Q: What surface does the binder cover on this target, a beta/gamma crystallin from Burkholderiaceae? Here are the starting sequences.

Target: MIRRALAIIALALAQQAYAKPLAIPNDDSAADKAIAITTQYQLTHDNVECLQFDTFDKGTFYVVRVREIRPKACGGAPDVSPTLFFLKIRKSYGRTLMSADGDGSRYVLPKRVTKSD

Starting binder: MENYSPETWARIFEVLDRNREEIERKFREVIEGAERSPEEGARALRDLESRIKTLIRIAIAQQ

The two are predicted to dock like this:
Amino acid sequence: MIRRALAIIALALAQQAYAKPLAIPNDDSAADKAIAITTQYQLTHDNVECLQFDTFDKGTFYVVRVREIRPKACGGAPDVSPTLFFLKIRKSYGRTLMSADGDGSRYVLPKRVTKSD
Amino acid sequence: MENYSPETWARIFEVLDRNREEIERKFREVIEGAERSPEEGARALRDLESRIKTLIRIAIAQQ
């Protein structure tokens, strides 16, 4: 029963995710860019399925808050969802900066997490 | 409307199924939140929608 409802909802939402009249014309495009940048540049060691992307329209740019989601499969407490970083994404050209601090007060070019053991 | 390959659709449903327990819990939060107040129900619904959209985007991006 719920699988059929999820399929219908997924169909509708998937179609909304790929409209492209400008570089970053809407919240959906900003979330897509944030996911791509986070995974391509390896901005976190977290499995991407354990991340949530919250989009905020700031006029000429979007801010996307990237936070951990900790369902059972991701380990940890399900009611705890700490913010990892923010991305600042320009609407006109898609230029993306990453927060240098945990509170999003300063932004720098995205930097790959290269420290692994 | 973009045509997704059968493999992309399969990946979307696999990601949603893999996260099925979380999605079901959030859906129950919508029902139970709405019983407490319209505002709680609406917030829980937005949270559920946002999570499903994120998972779909993740599945597509891994193509």

A: The modelled site spans a stretch of helix, neighbouring strands and loops, and mixes charged, polar and hydrophobic side chains. The binder is a 63-residue minibinder with two helices. None of these binders has been made or assayed, so all structures and binding effects are computed.

Q: Each mutant is compared with the running best, initially the starting design. What does R51K do, in the binder's second helix?

A: It scores below the start. Lysine keeps the positive charge with fewer hydrogen-bond donors, but neither design settles into a reliable pose, so contacts cannot explain the difference.

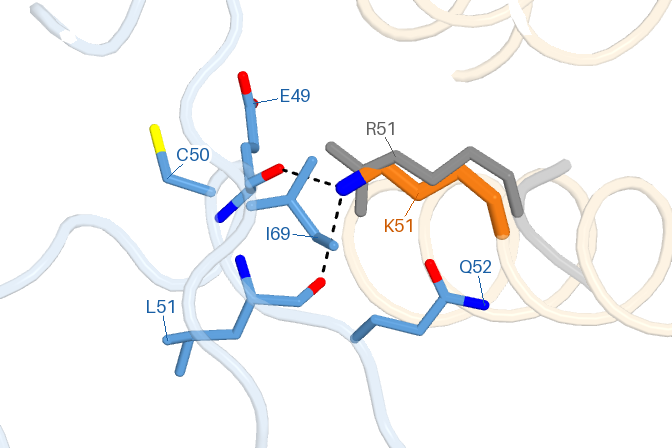
R51K near target E49, L51, Q52 and I69, with the old side chain gray, the new one orange and target residues blue. Throughout, dashed lines are the polar contacts of just the one model drawn; the description keeps to bonds found in a majority of the models.

Q: And R57V, further along that helix?

A: The predicted effect is negative. A long, charged side chain becomes a short, branched one that generally suits helices less well. The pose stays uncertain, leaving the cause open.

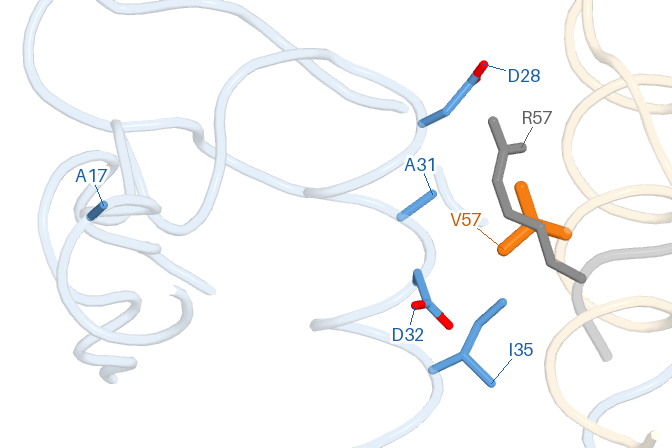
R57V beside target D28, A31, D32 and I35.

Q: What about I58M, next door?

A: This mutant underperforms in silico. Methionine is hydrophobic like isoleucine but more flexible. Neither version has a dependable placement from which to read contacts.

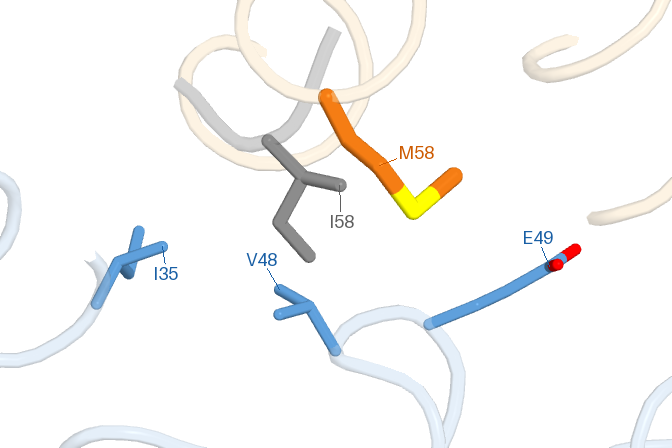
I58M with target I35, V48 and E49.

Q: What happens with N19Q and E22D together, in the first helix?

A: The pair scores above the start and becomes the running best. A credible pose now appears, with binder Q19 brushing target E49, P71, A73 and C74, and binder D22 resting against target P71. One side chain lengthens and the other shortens, each keeping its chemistry, and neither edit can be credited alone.

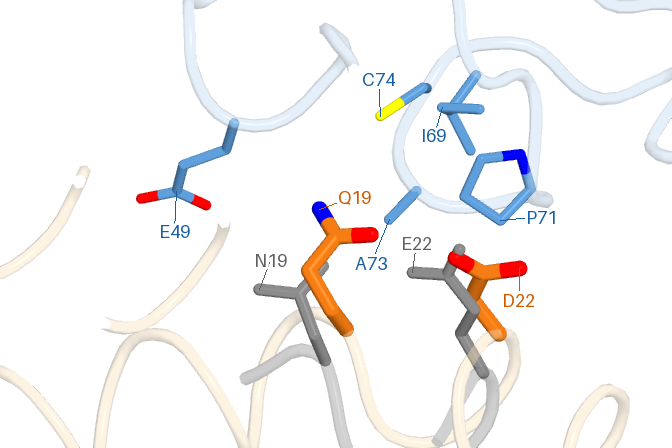
N19Q and E22D near target E49, I69, P71, A73 and C74.

Q: How does R51K fare on this background?

A: It scores far below the running best. Binder R51 hydrogen-bonds to target Q52 and the backbone of target E49 and L51, and lies against I69. With lysine, the pose becomes unreliable. Charge alone is evidently insufficient, perhaps because lysine lacks arginine's broad, flat end and its spread of donors.

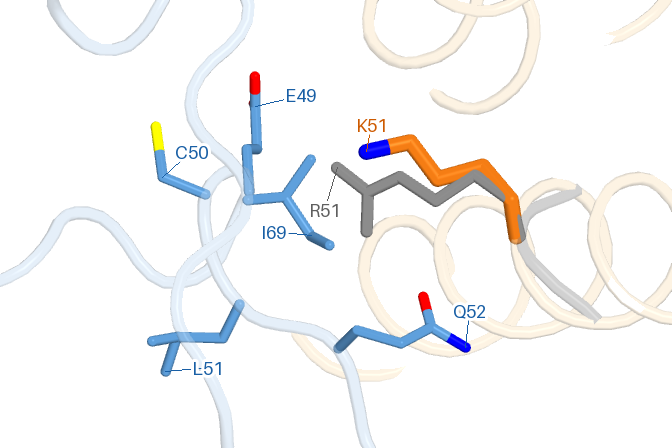
R51K laid onto the earlier design's pose, with target E49, L51, Q52 and I69.

Q: What does R18I do in the first helix?

A: Its predicted effect is negative. Binder R18 forms a salt bridge with target E49, which isoleucine cannot make, and the mutant has no trustworthy pose. That charge pair probably helps position the helix.

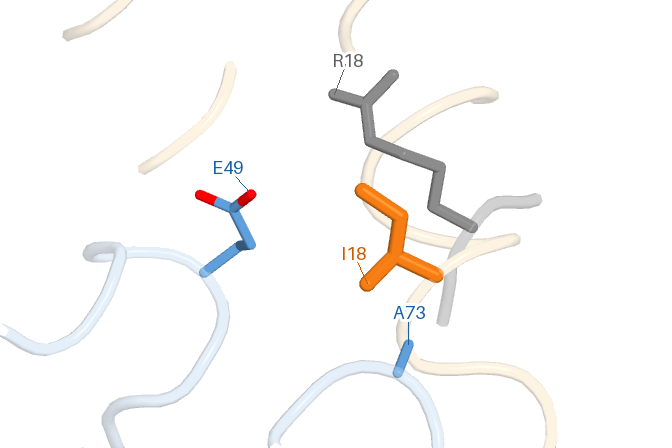
R18I with target E49 and A73.

Q: And T54S, in the second helix?

A: It outperforms the running best in silico by a wide margin and is carried forward. Binder T54 touches and hydrogen-bonds to target Q52, whereas serine bonds to the backbone of target F53. Binder I58 also gains contact with target I35 and F53, while binder R57 leaves I35. Dropping threonine's methyl group may let the helix settle against the strand, keeping a hydroxyl within reach of its backbone.

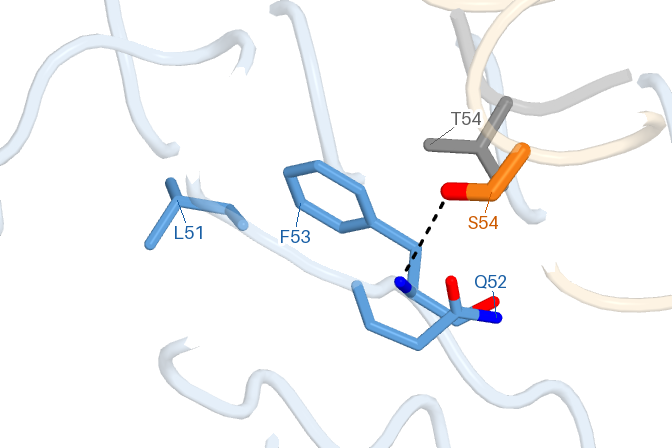
T54S beside target L51, Q52 and F53.

Q: What about an aromatic residue, with R51Y?

A: The mutant scores above the running best and replaces it. Arginine's hydrogen bonds to target E49, L51 and Q52 give way to tyrosine lying against Q52 and I69. Elsewhere, binder D22 reaches I69, and binder K26 hydrogen-bonds to Q52 while coming near the like-charged target R67. Binder S50 loses its bonds to Q52. Arginine and tyrosine both offer a flat surface that lysine lacks, so shape may matter more here than charge.

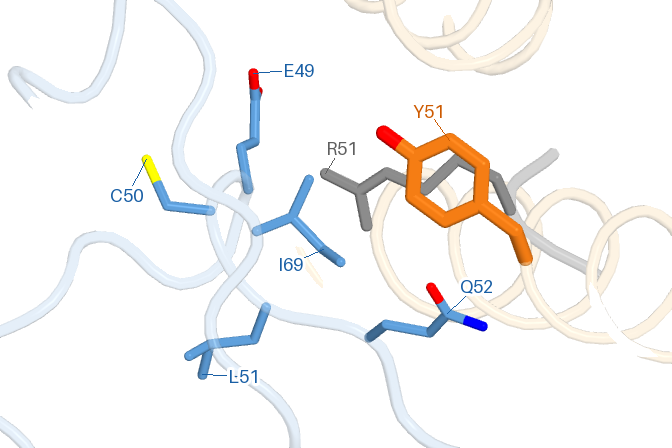
R51Y with target E49, L51, Q52 and I69.

Q: With S54 and Y51 in place, what does R18I do?

A: The predicted effect is strongly negative. Again the salt bridge from binder R18 to target E49 disappears, along with any clear placement. The second helix's new contacts apparently cannot compensate.

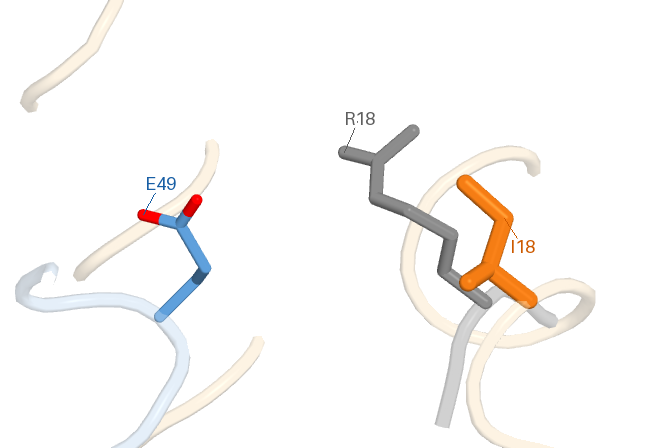
R18I beside target E49.

Q: And R25L, further along the first helix?

A: It scores far below the running best. Binder R25 only grazes target I69, P78 and D79, and leucine retains just a faint contact with P78. Losing a positive charge near the acidic D79 could contribute, but such light contacts do not explain so large a drop.

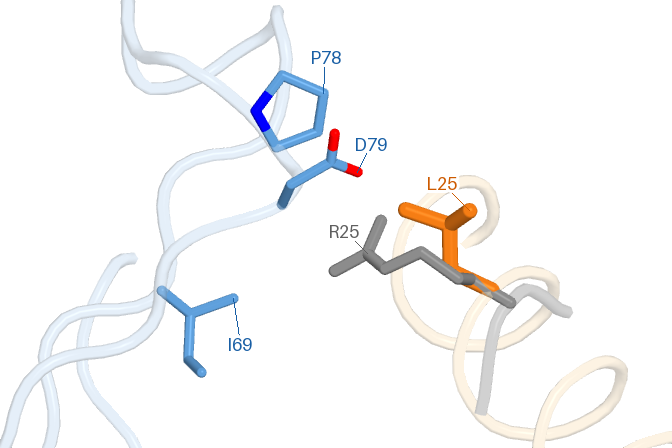
R25L near target I69, P78 and D79.

Q: What comes of combining R11A with Y51F?

A: Together they underperform heavily in silico. Before the edits, binder R11 forms a salt bridge with target E49, and binder Y51 sits against target Q52 and I69. Afterward, the pose is unresolved. Alanine removes the charge and phenylalanine the hydroxyl, so this mutant cannot show whether the ring alone would suffice.

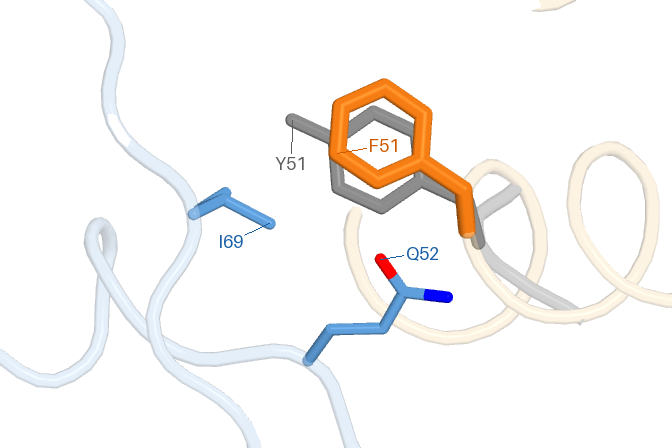
Y51F with target Q52 and I69.

Q: And R18W with K53H?

A: The pair scores far below the running best. Binder R18 gives up its salt bridge to target E49, binder K53 had only skimmed target D27 and D28, and no dependable pose remains. The loss of R18 fits the isoleucine results, though replacing a lysine near acidic residues may also contribute.

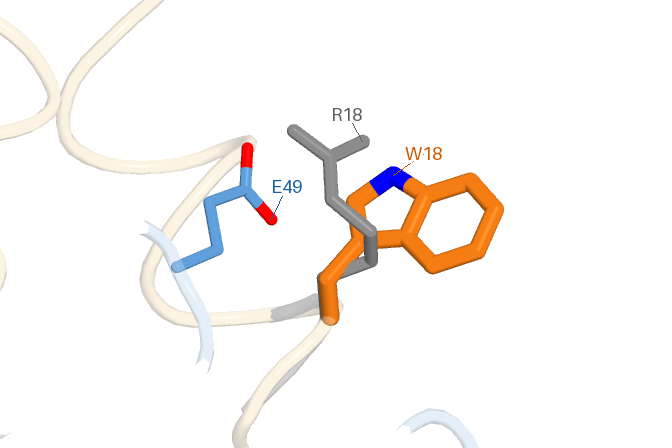
R18W laid onto the earlier design's pose, beside target E49.

Q: What does D22L do in the first helix?

A: The predicted effect is about neutral, and D22 stays. Both side chains lie against target I69 and P71. Binder R25 gains contact with target P78, but binder K26 loses its bond to Q52, and binder I58 loses contact with I35 and E49. Leucine suits a hydrophobic patch, yet any benefit may be offset by those shifts.

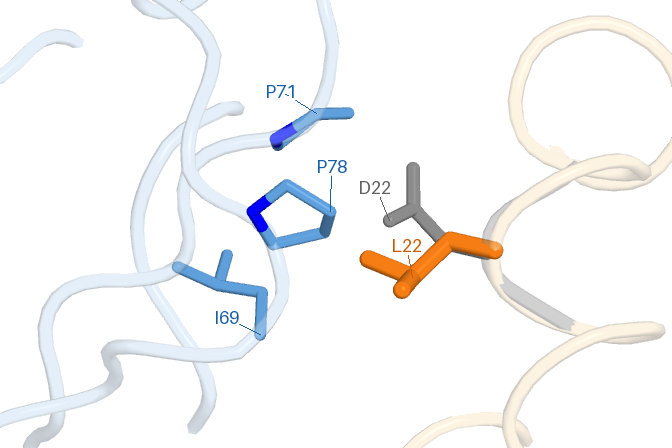
D22L with target I69, P71 and P78, the old binder laid onto the new pose.

Q: What about reversing a charge in the second helix, with D47K?

A: It underperforms in silico by a large margin. Binder D47 hydrogen-bonds to target Q52 and forms a salt bridge with target R67, despite sitting near the acidic target D54. The lysine mutant has no settled pose. It would put a positive charge near R67, which suggests that this pairing matters more than relieving repulsion from D54.

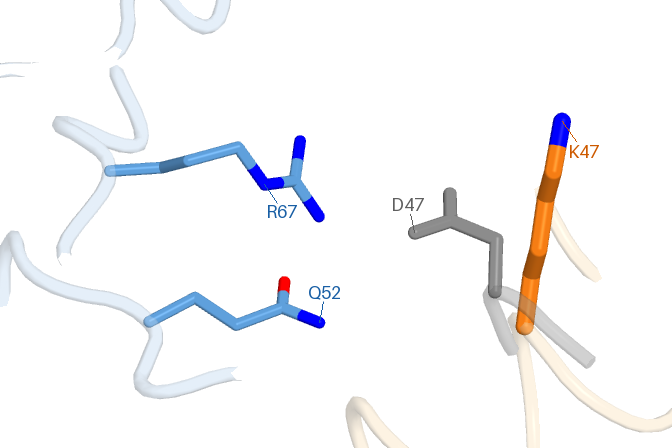
D47K beside target Q52 and R67.

Q: And D17E, in the first helix?

A: It scores about level with the running best, which stays as it is. Neither acid makes a lasting contact with the target, so the extra methylene probably has little to affect.

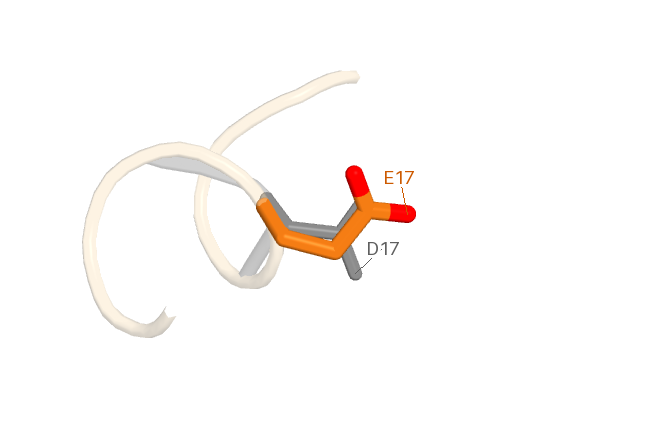
D17E, with no target residue close enough to be drawn.

Q: What do R11Q and Q62N do together?

A: Their predicted effect is strongly negative. Binder R11 loses its salt bridge to target E49, and the glutamine finds no steady partner. Binder Q62 lies against target V48 and E49 and hydrogen-bonds to E49, while the shorter asparagine only brushes them. A new backbone hydrogen bond between binder D47 and target Q52 does not compensate. Both edits reduce contact with E49, so their shares cannot be separated.

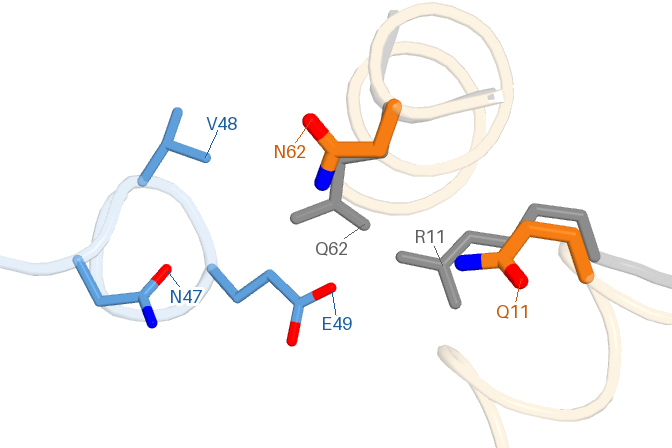
Q62N and R11Q near target N47, V48 and E49.

Q: How does I58V fare in the second helix?

A: It scores below the running best. Valine touches the same target residues as isoleucine: I35, V48, E49 and F53. Being one carbon smaller, it may fill this mostly hydrophobic patch less completely. Methionine also scored lower, on the starting design, which hints that shape matters as well as size.

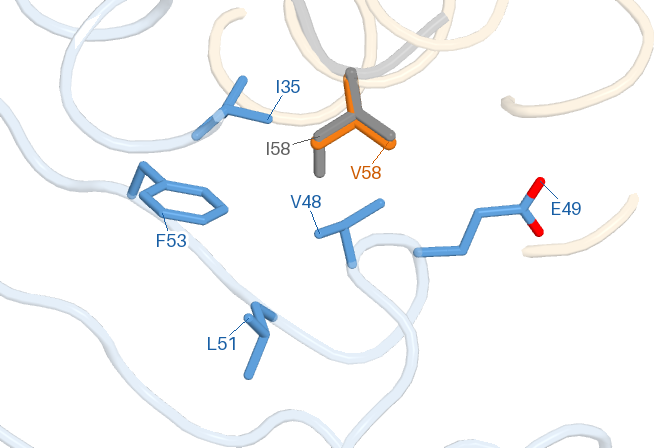
I58V among target I35, V48, E49, L51 and F53.

Q: And Q62H, near the end of that helix?

A: This mutant underperforms sharply in silico. Histidine stays against target V48 but loses glutamine's contact and hydrogen bond with E49. The rigid ring probably cannot place a donor where the flexible amide does.

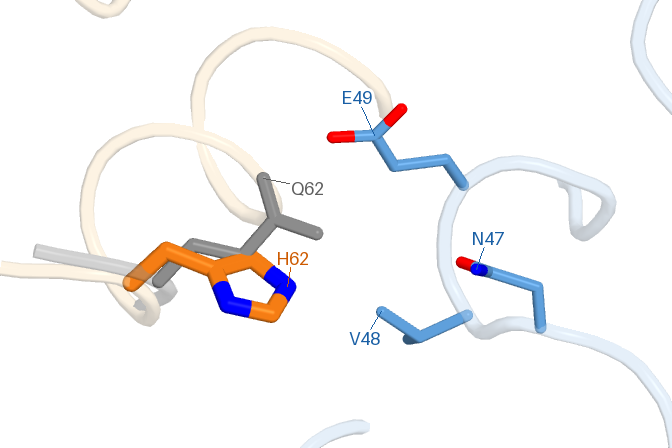
Q62H with target N47, V48 and E49.

Q: Which design comes out best overall?

A: The one carrying N19Q, E22D, T54S and R51Y. It scores far above the start and has a confidently predicted interface.

Final binder: MENYSPETWARIFEVLDRQREDIERKFREVIEGAERSPEEGARALRDLESYIKSLIRIAIAQQ

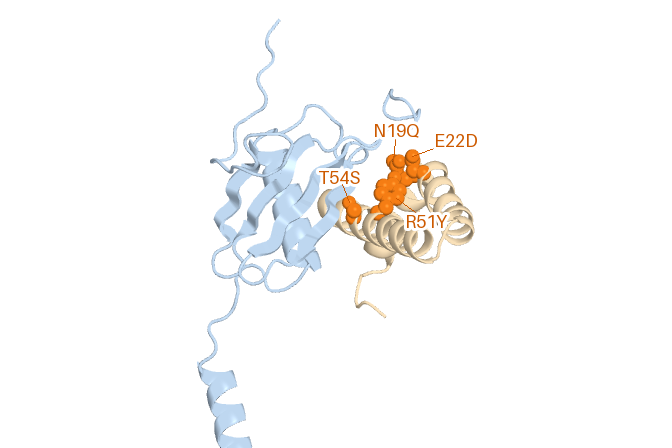
The whole final complex, with the target pale blue, the binder pale orange and side chains that differ from the start as orange spheres.

Q: What does this target want from a binder?

A: The predictions favor positive and hydrogen-bonding partners around target E49, supplied by binder R11, R18 and Q62. Single edits support arginine at 18 and glutamine at 62, while R11 changes only alongside other edits. They also favor an acid at binder position 47, facing target R67 and Q52.

Along the target strand, the preference is for a small hydroxyl at binder position 54, reaching the backbone of F53, and tyrosine at 51, covering Q52 and I69. Isoleucine suits position 58, against target I35, V48 and F53. In the final model, binder R57 also forms salt bridges with target D28 and D32, and binder S50 hydrogen-bonds to target D54. Arginine is preferred to leucine at binder position 25, for reasons that remain unclear.

Binder position 17 tolerates either acid, and 22 accepts aspartate or leucine. The predictions argue against removing the partners of target E49, placing a positive charge at binder position 47, using lysine at 51, adding threonine's methyl at 54, or shrinking the side chain at 58.